Reshaping a nanobody against a ribonuclease P protein

The target is the protein component of ribonuclease P from Bryobacterales, or possibly one domain of it: MAGFPKSARILQSKDFRKVYDGGVRFSGPFFAAFCLRDPAPNLAHVFAPPRVGFTVTKTMGCAVVRNRMKRRLREALRPRLALLGGGWEIVLNARSRILLAPFAEIEREVEKLFFKCNG

The binder starts as this nanobody: EVQLQESGGGLVQAGGSLRLSCAASGSTFYIWQMGWYRQAPGKQREVVAVINRPGEINYVDSVKGRFTISRDNAKNTVYLQMNSLKPEDTAVYYCNVLLYGDGWYDEWGKGTLVTVSS

In silico complex, binder last:
Amino acid sequence: MAGFPKSARILQSKDFRKVYDGGVRFSGPFFAAFCLRDPAPNLAHVFAPPRVGFTVTKTMGCAVVRNRMKRRLREALRPRLALLGGGWEIVLNARSRILLAPFAEIEREVEKLFFKCNG
Amino acid sequence: EVQLQESGGGLVQAGGSLRLSCAASGSTFYIWQMGWYRQAPGKQREVVAVINRPGEINYVDSVKGRFTISRDNAKNTVYLQMNSLKPEDTAVYYCNVLLYGDGWYDEWGKGTLVTVSS
Repeated sequence: MAGFPKSARILQSKDFRKVYDGGVRFSGPFFAAFCLRDPAPNLAHVFAPPRVGFTVTKTMGCAVVRNRMKRRLREALRPRLALLGGGWEIVLNARSRILLAPFAEIEREVEKLFFKCNG
Repeated sequence: EVQLQESGGGLVQAGGSLRLSCAASGSTFYIWQMGWYRQAPGKQREVVAVINRPGEINYVDSVKGRFTISRDNAKNTVYLQMNSLKPEDTAVYYCNVLLYGDGWYDEWGKGTLVTVSS
């Protein structure tokens, strides 16, 4: 099963802090999101493709539960990431309701987020 | 595994126009950014223009106002309309795509020669 690839992830603590500090917060039933954008072309005159970071607080449960929460969120985002414009960095914090939600509802909430990002 | 086929290159007099096309085939659903690069004899390959899937566009300064990039997502084809061509536009033009698969990665076409005579 293909995971969410490293080149499309936010992985470094400093990059998470940058998004939290400068990003706009959106709340939904299955996740909170912090969204930061630098739409300018990079020094090579091309657009940077979008990147996403995933978080779940340790108080949500054991590692198996937290990994399942992240996986459901990653699966909803993976086929939609290419719809975002250049320069987006988004941190998603999964909420426990994501464990029981019908997957189609998770997908709709991701689409709502991305519509706000592109709109 | 995307294959790119450029067309539209050729010889043209200064002031003339050409339209380059690049058709992508294969696993094209995840193509995010398409673009044109060029390499003149003895020079490094440089970006000419890019367009991403939502339609955001960037050009190198030397071609702004003369070149227009566009894409047809239904045909997975990117175009470069080149007007007011100058001898310094002479180069091999390469199609490039950036796509999302197992990560973000590039694919390149084989190139099409554009020669602009004075």

The site is mostly loop. It includes the target's Phe4 to Ala8, a stretch from Ala44 to Pro50 and another from Leu81 to Gly86, along with Arg37 on a strand and Arg78 in a helix. Much of this surface offers nonpolar side chains and backbone groups, and the nanobody meets it with all three binding loops, CDR1, CDR2 and CDR3. Residues are numbered sequentially along each chain, not by an antibody scheme.

All structures and outcomes here come from computation, with no affinity measured. Each variant is built on and compared with the current lead, the best design up to that point.

What does R53Y do in the binder's CDR2?

Result: It is predicted to improve binding, and the variant becomes the current lead. Arginine and tyrosine both rest against the target's Leu83, so the contacts alone say little about the gain. An aromatic ring may simply be a better partner for leucine than a flexible, charged side chain.

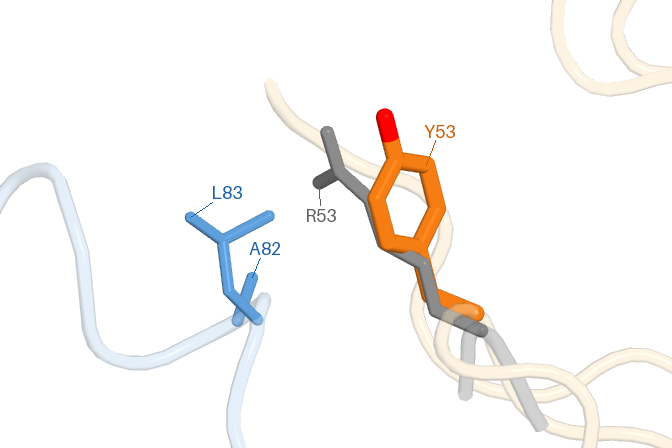
R53Y beside the target's Ala82 and Leu83, with the old side chain in gray, the new one in orange and target residues in blue. Dashes in these pictures mark polar contacts in a single prediction; the text goes by what most predictions agree on, which may be fewer bonds.

How does Q33Y fare in CDR1?

Result: The replacement is predicted to be severely damaging. The binder's Gln33 lies against the target's Phe47 and hydrogen bonds to its backbone. With tyrosine, no reliable binding arrangement emerges, so there are no new contacts to interpret. The rigid ring may not fit where glutamine does.

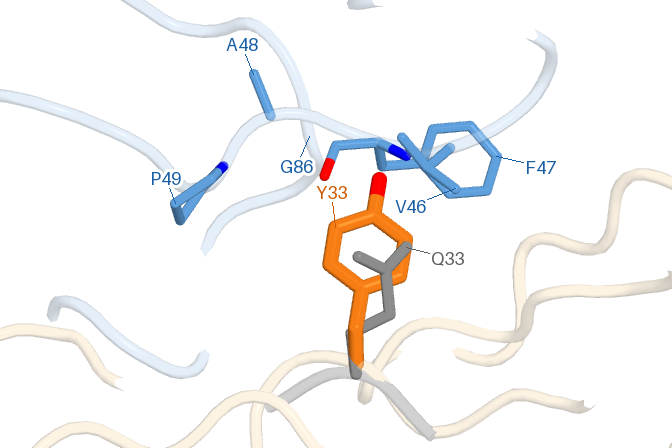
Q33Y laid onto the earlier design's pose, with the target's Val46 to Pro49 and Gly86.

What happens with Y100W in CDR3?

Result: This one is predicted to be advantageous and is carried forward. In the current lead, the binder's Tyr100 leans only on the target's Leu81. Tryptophan reaches the target's Phe4, Pro5, Ala8, Arg78, Leu81 and Ala82, and hydrogen bonds to the Arg78 backbone. Its larger ring system probably bridges two nonpolar stretches while placing its NH near a backbone carbonyl.

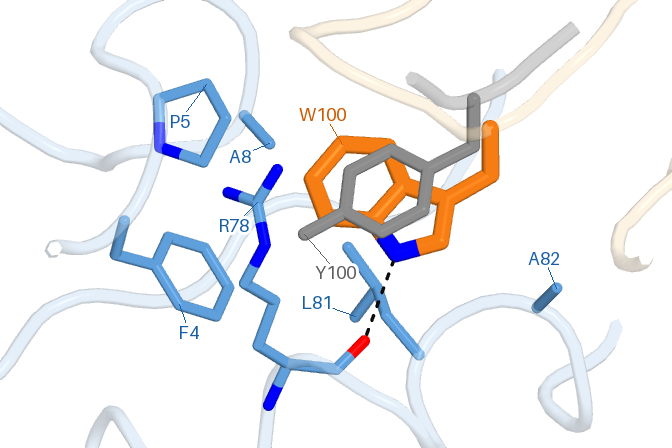
Y100W among the target's Phe4, Pro5, Ala8, Arg78, Leu81 and Ala82.

What about N52Q in CDR2?

Result: The change is predicted to be tolerated, with no clear gain, so it is not kept. The binder's Asn52 only grazes the target, whereas glutamine, one carbon longer, hydrogen bonds to the backbone of the target's Phe47. The binder's Tyr30 and Trp32 lose some packing, which may offset the new bond.

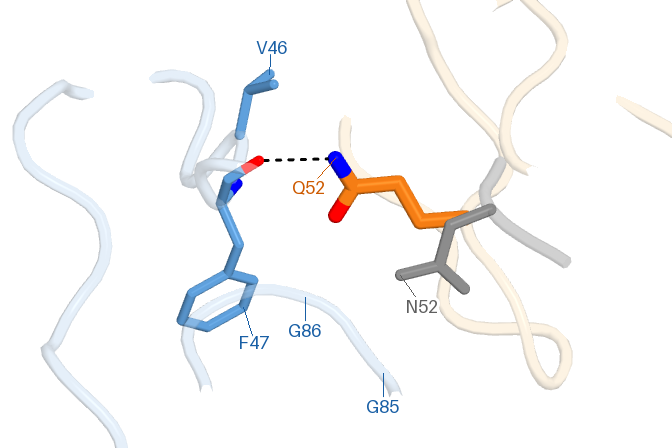
N52Q near the target's Val46, Phe47, Gly85 and Gly86.

How does N58A, further along CDR2, compare?

Result: Predicted binding is essentially unchanged, and the current lead stays. Alanine keeps asparagine's contacts with the target's Pro41 and Phe47 but gives up a hydrogen bond to the backbone of the target's His45. That bond appears to be dispensable.

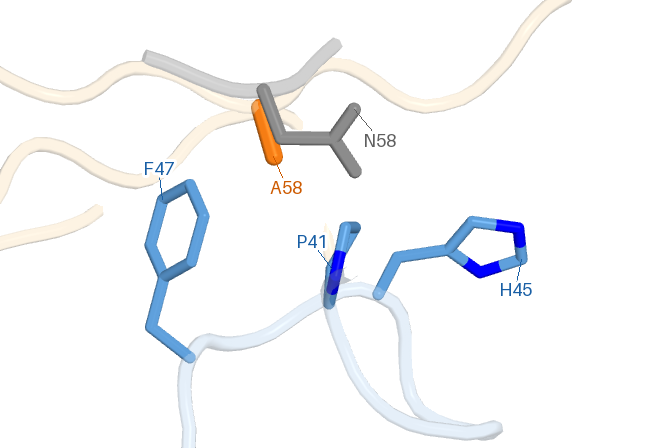
N58A with the target's Pro41, His45 and Phe47.

What does N52H do?

Result: It is predicted to impair binding and is dropped. Unlike the loosely engaged asparagine, histidine sits against the target's Gly86 and hydrogen bonds to its backbone. However, the binder's Gln33 loses its bond to the target's Phe47, and the binder's Tyr30 and Trp32 each lose a contact. The ring seems to gain its foothold at its neighbors' expense.

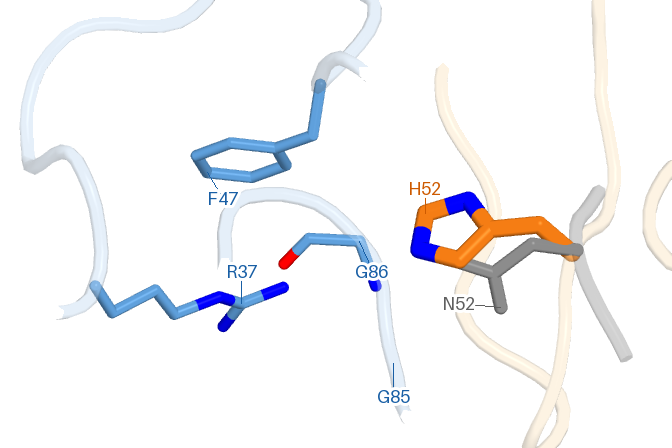
N52H near the target's Arg37, Phe47, Gly85 and Gly86.

What happens when N52Q and N58A are combined with L98I in CDR3?

Result: Together they are predicted to improve binding, and all three enter the current lead. The binder's Gln52 again bonds to the target's Phe47 backbone, while its Ala58 now only brushes the target's Ala44 to Val46. Isoleucine meets the target's Pro49 just as leucine does. The binder's Trp104 gains the target's Ala82, although the binder's Trp32 sheds some contacts. The first two replacements are neutral separately, but L98I has not been tested alone, so the gain could come from it or from the combination.

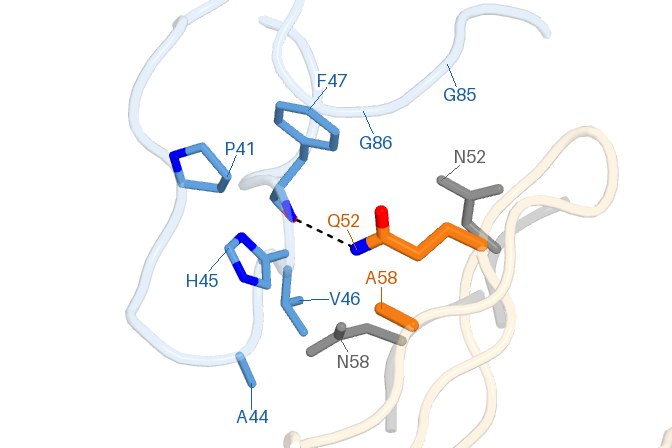
N58A and N52Q beside the target's Pro41, Ala44 to Phe47, Gly85 and Gly86.

How does Q52L perform?

Result: Leucine here is predicted to be damaging, so glutamine stays. The hydrogen bond to the target's Phe47 gives way to nonpolar contact with its Phe47 and Gly85. Other binder residues also gather around that phenylalanine, but CDR3 loses contacts with the target's Pro49 and Ala82. A slender amide may suit this backbone-lined spot better than a branched hydrocarbon.

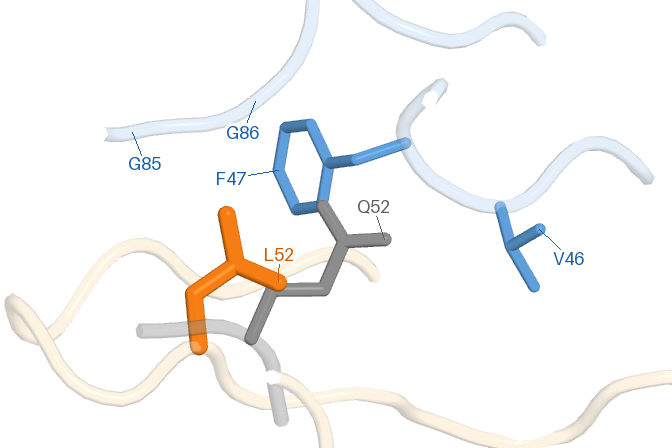
Q52L with the target's Val46, Phe47, Gly85 and Gly86.

What is the effect of Y53F?

Result: It is predicted to be tolerated, without displacing the current lead. Phenylalanine covers the target's Leu83 as tyrosine does. This suggests that the ring is the useful part and the hydroxyl adds little.

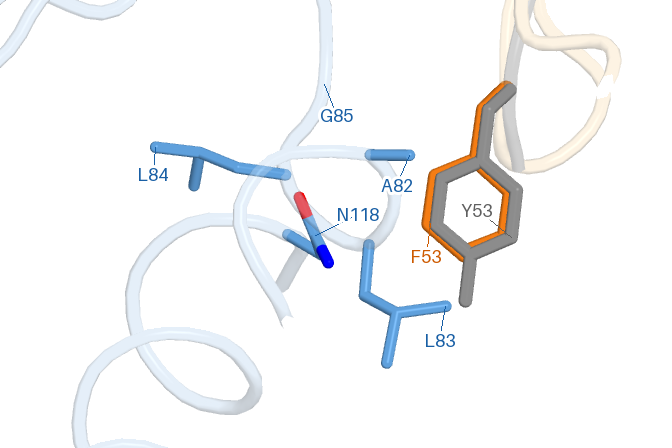
Y53F beside the target's Ala82 to Gly85 and Asn118.

How do W32Y, Y53R and G101Y, one in each binding loop, fare together?

Result: The trio is predicted to impair binding sharply and is discarded. The binder's Tyr32 retains most of tryptophan's contacts, including the target's Pro49, Pro50 and Ala82. Its Arg53 only skims the target's Leu83, and its Tyr101 finds no stable partner where glycine grazed the target's Arg78. The binder's Gln52 and Glu56 also let go of the target's Phe47. Undoing R53Y plausibly contributes, but the blame cannot be divided.

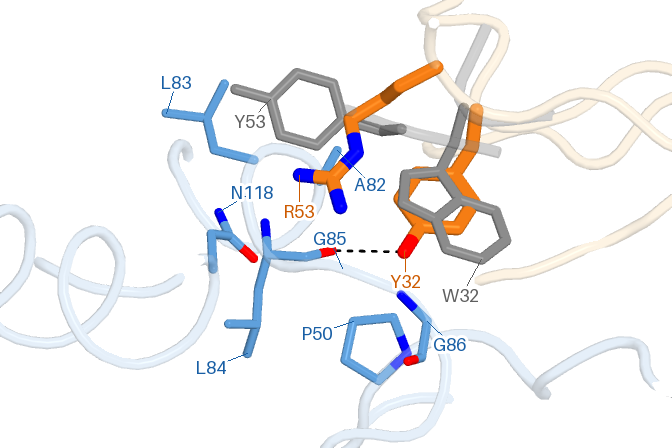
W32Y and Y53R with the target's Pro50, Ala82 to Gly86 and Asn118.

What does P54N do in CDR2?

Result: The prediction is weaker binding, so proline remains. Both residues make only glancing contact around the target's Gly85. Yet the binder's Gln52 switches its hydrogen bond from the target's Phe47 to Gly86, and the binder's Glu56 leaves that phenylalanine. Proline restricts the backbone, so it may help by holding the loop's shape.

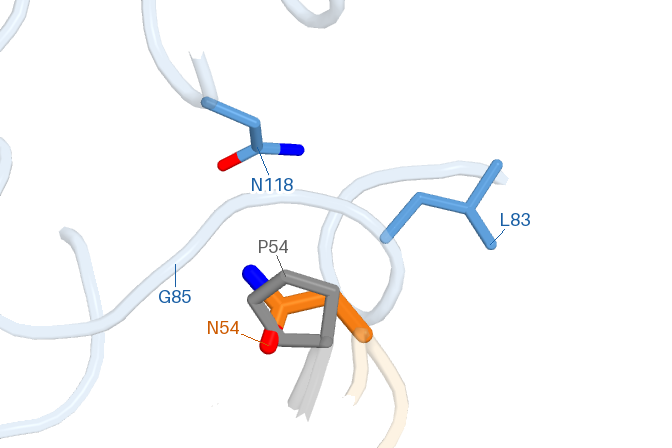
P54N near the target's Leu83, Gly85 and Asn118.

What about Y59W, at the end of CDR2?

Result: The replacement is predicted to be neutral and is not adopted. Tyrosine and tryptophan both scarcely reach the target's Ala44, so the larger ring probably has nothing more to engage.

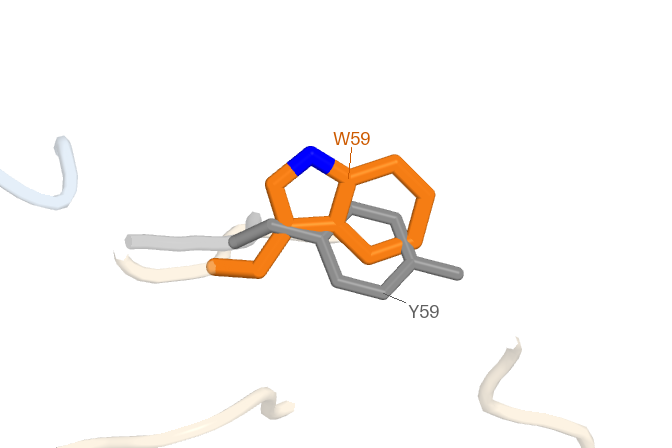
Y59W, with no target residue close enough to be drawn.

How does V50A, at the start of CDR2, compare?

Result: Alanine is predicted to be tolerated, and the current lead keeps valine. The binder's Val50 sits against the target's Val46, which alanine only brushes. This small nonpolar contact seems to carry little weight.

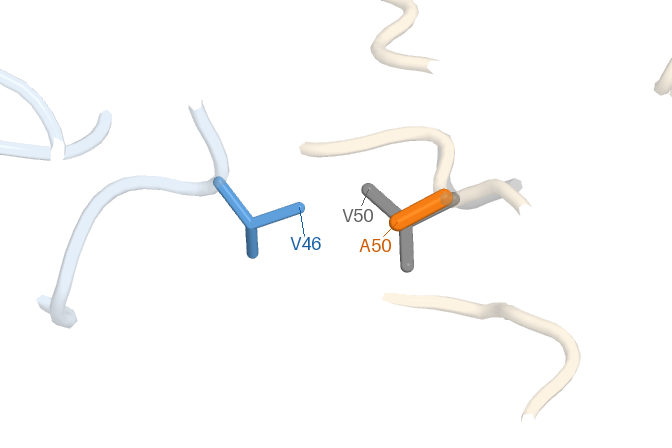
V50A beside the target's Val46.

What happens with A58P, I98L and W100F?

Result: This combination is predicted to be highly damaging and is set aside. The binder's Pro58 lies closer than alanine to the target's His45 and Val46, and the binder's Leu98 still meets the target's Pro49. Phenylalanine keeps the target's Pro5, Ala8 and Leu81, but loses tryptophan's contact with Ala82 and its bond to the Arg78 backbone. That loss fits the earlier gain from Y100W, though either of the other replacements could also be costly.

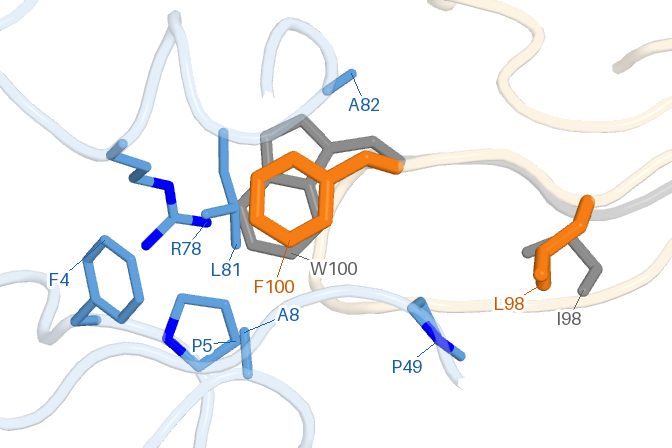
W100F and I98L with the target's Phe4, Pro5, Ala8, Pro49, Arg78, Leu81 and Ala82.

How does the set Y30D, Q52T and A58I perform?

Result: It is predicted to impair binding, leaving the current lead in place. The binder's Asp30 contacts the target's Ala82 more firmly than tyrosine does, and the binder's Ile58 spreads over the target's His45 to Phe47. The shorter threonine loses glutamine's hydrogen bond and has no lasting contact, while CDR3 loses some grip on the target's Pro49 and Ala82. No single culprit is isolated, but the added packing does not rescue the variant.

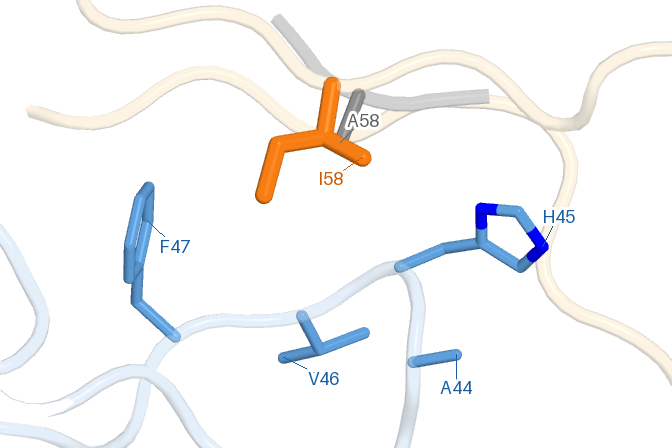
A58I beside the target's Ala44, His45, Val46 and Phe47.

What do Y30F, Y53E and I98L do together?

Result: A large loss of binding is predicted, and none is kept. The binder's Phe30 settles closer to the target's Ala82, and its Leu98 preserves the contact with the target's Pro49. Glutamate abandons the target's Leu83, and the binder's Gln52 and Glu56 again release the target's Phe47. A charge replacing the ring beside a nonpolar patch is a reasonable suspect, although the three effects cannot be separated.

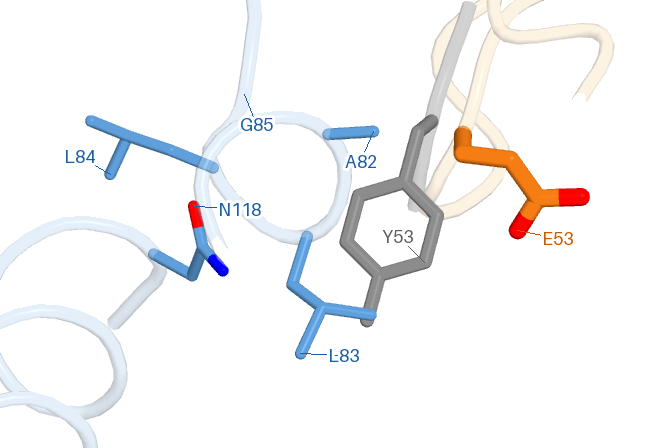
Y53E near the target's Ala82 to Gly85 and Asn118.

How does P54L fare?

Result: It is predicted to be damaging, and proline is retained. Leucine grazes more of the target than proline does, from Leu83 to Gly85 plus Asn118, without settling anywhere. The binder's Gln52 again shifts its bond to the target's Gly86, while the binder's Tyr53 and Ile98 lose their packing. Polar and nonpolar replacements both fall short here, which supports a role for proline in shaping the loop.

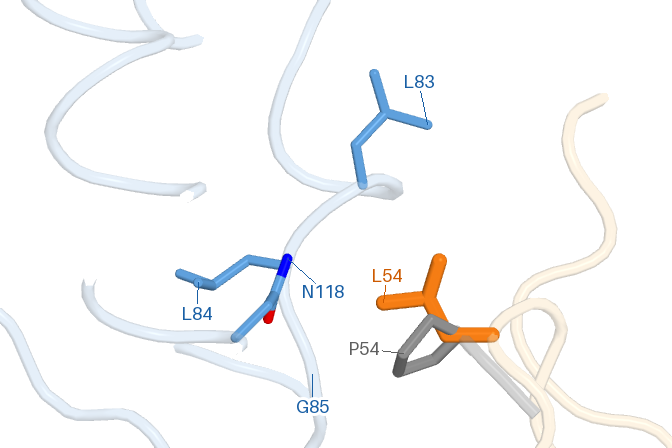
P54L near the target's Leu83, Leu84, Gly85 and Asn118.

The best design overall carries N52Q, R53Y, N58A, L98I and Y100W. It is predicted to bind far better than the starting nanobody, and its interface is modelled with confidence: EVQLQESGGGLVQAGGSLRLSCAASGSTFYIWQMGWYRQAPGKQREVVAVIQYPGEIAYVDSVKGRFTISRDNAKNTVYLQMNSLKPEDTAVYYCNVILWGDGWYDEWGKGTLVTVSS

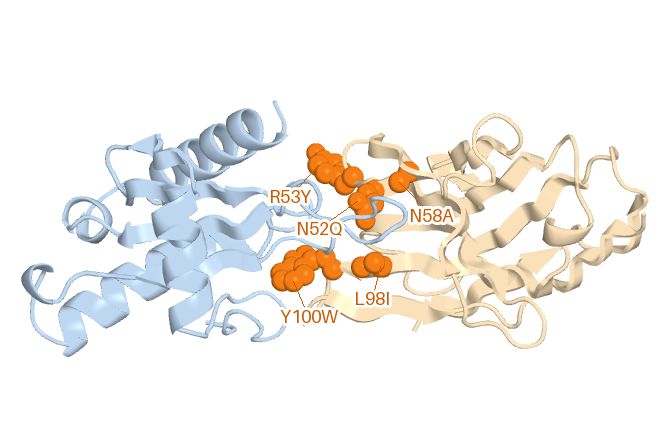
The whole final complex, with the target in pale blue, the binder in pale orange and side chains that differ from the start as orange spheres.

For this target, the predictions favor aromatic rings on the nonpolar patches, supported by hydrogen bonds to the target's backbone. The clearest preferences in the binder are tryptophan at 100, spanning the target's Pro5, Ala8, Leu81 and Ala82 and bonding to its Arg78 backbone, and tyrosine or phenylalanine at 53, over the target's Leu83. The binder's Trp32 and Trp104 both cover the target's Pro49, Pro50 and Ala82, while the binder's Glu56 and Asp102 form salt bridges with the target's Arg37 and Arg78, respectively. These four roles rest on modelled contacts, since none of the residues is replaced alone.

Around the target's Phe47 loop, the predictions favor a slim amide at binder position 52, with Gln52, Ala58 and Ile98 advantageous as a set. Binder positions 50 and 59 tolerate the replacements tried. The predictions argue against tyrosine at binder position 33, histidine or leucine at 52, replacing the proline at 54 and, less certainly, a charge at 53. They also caution against adding a local contact at the cost of those the rest of the binder already makes.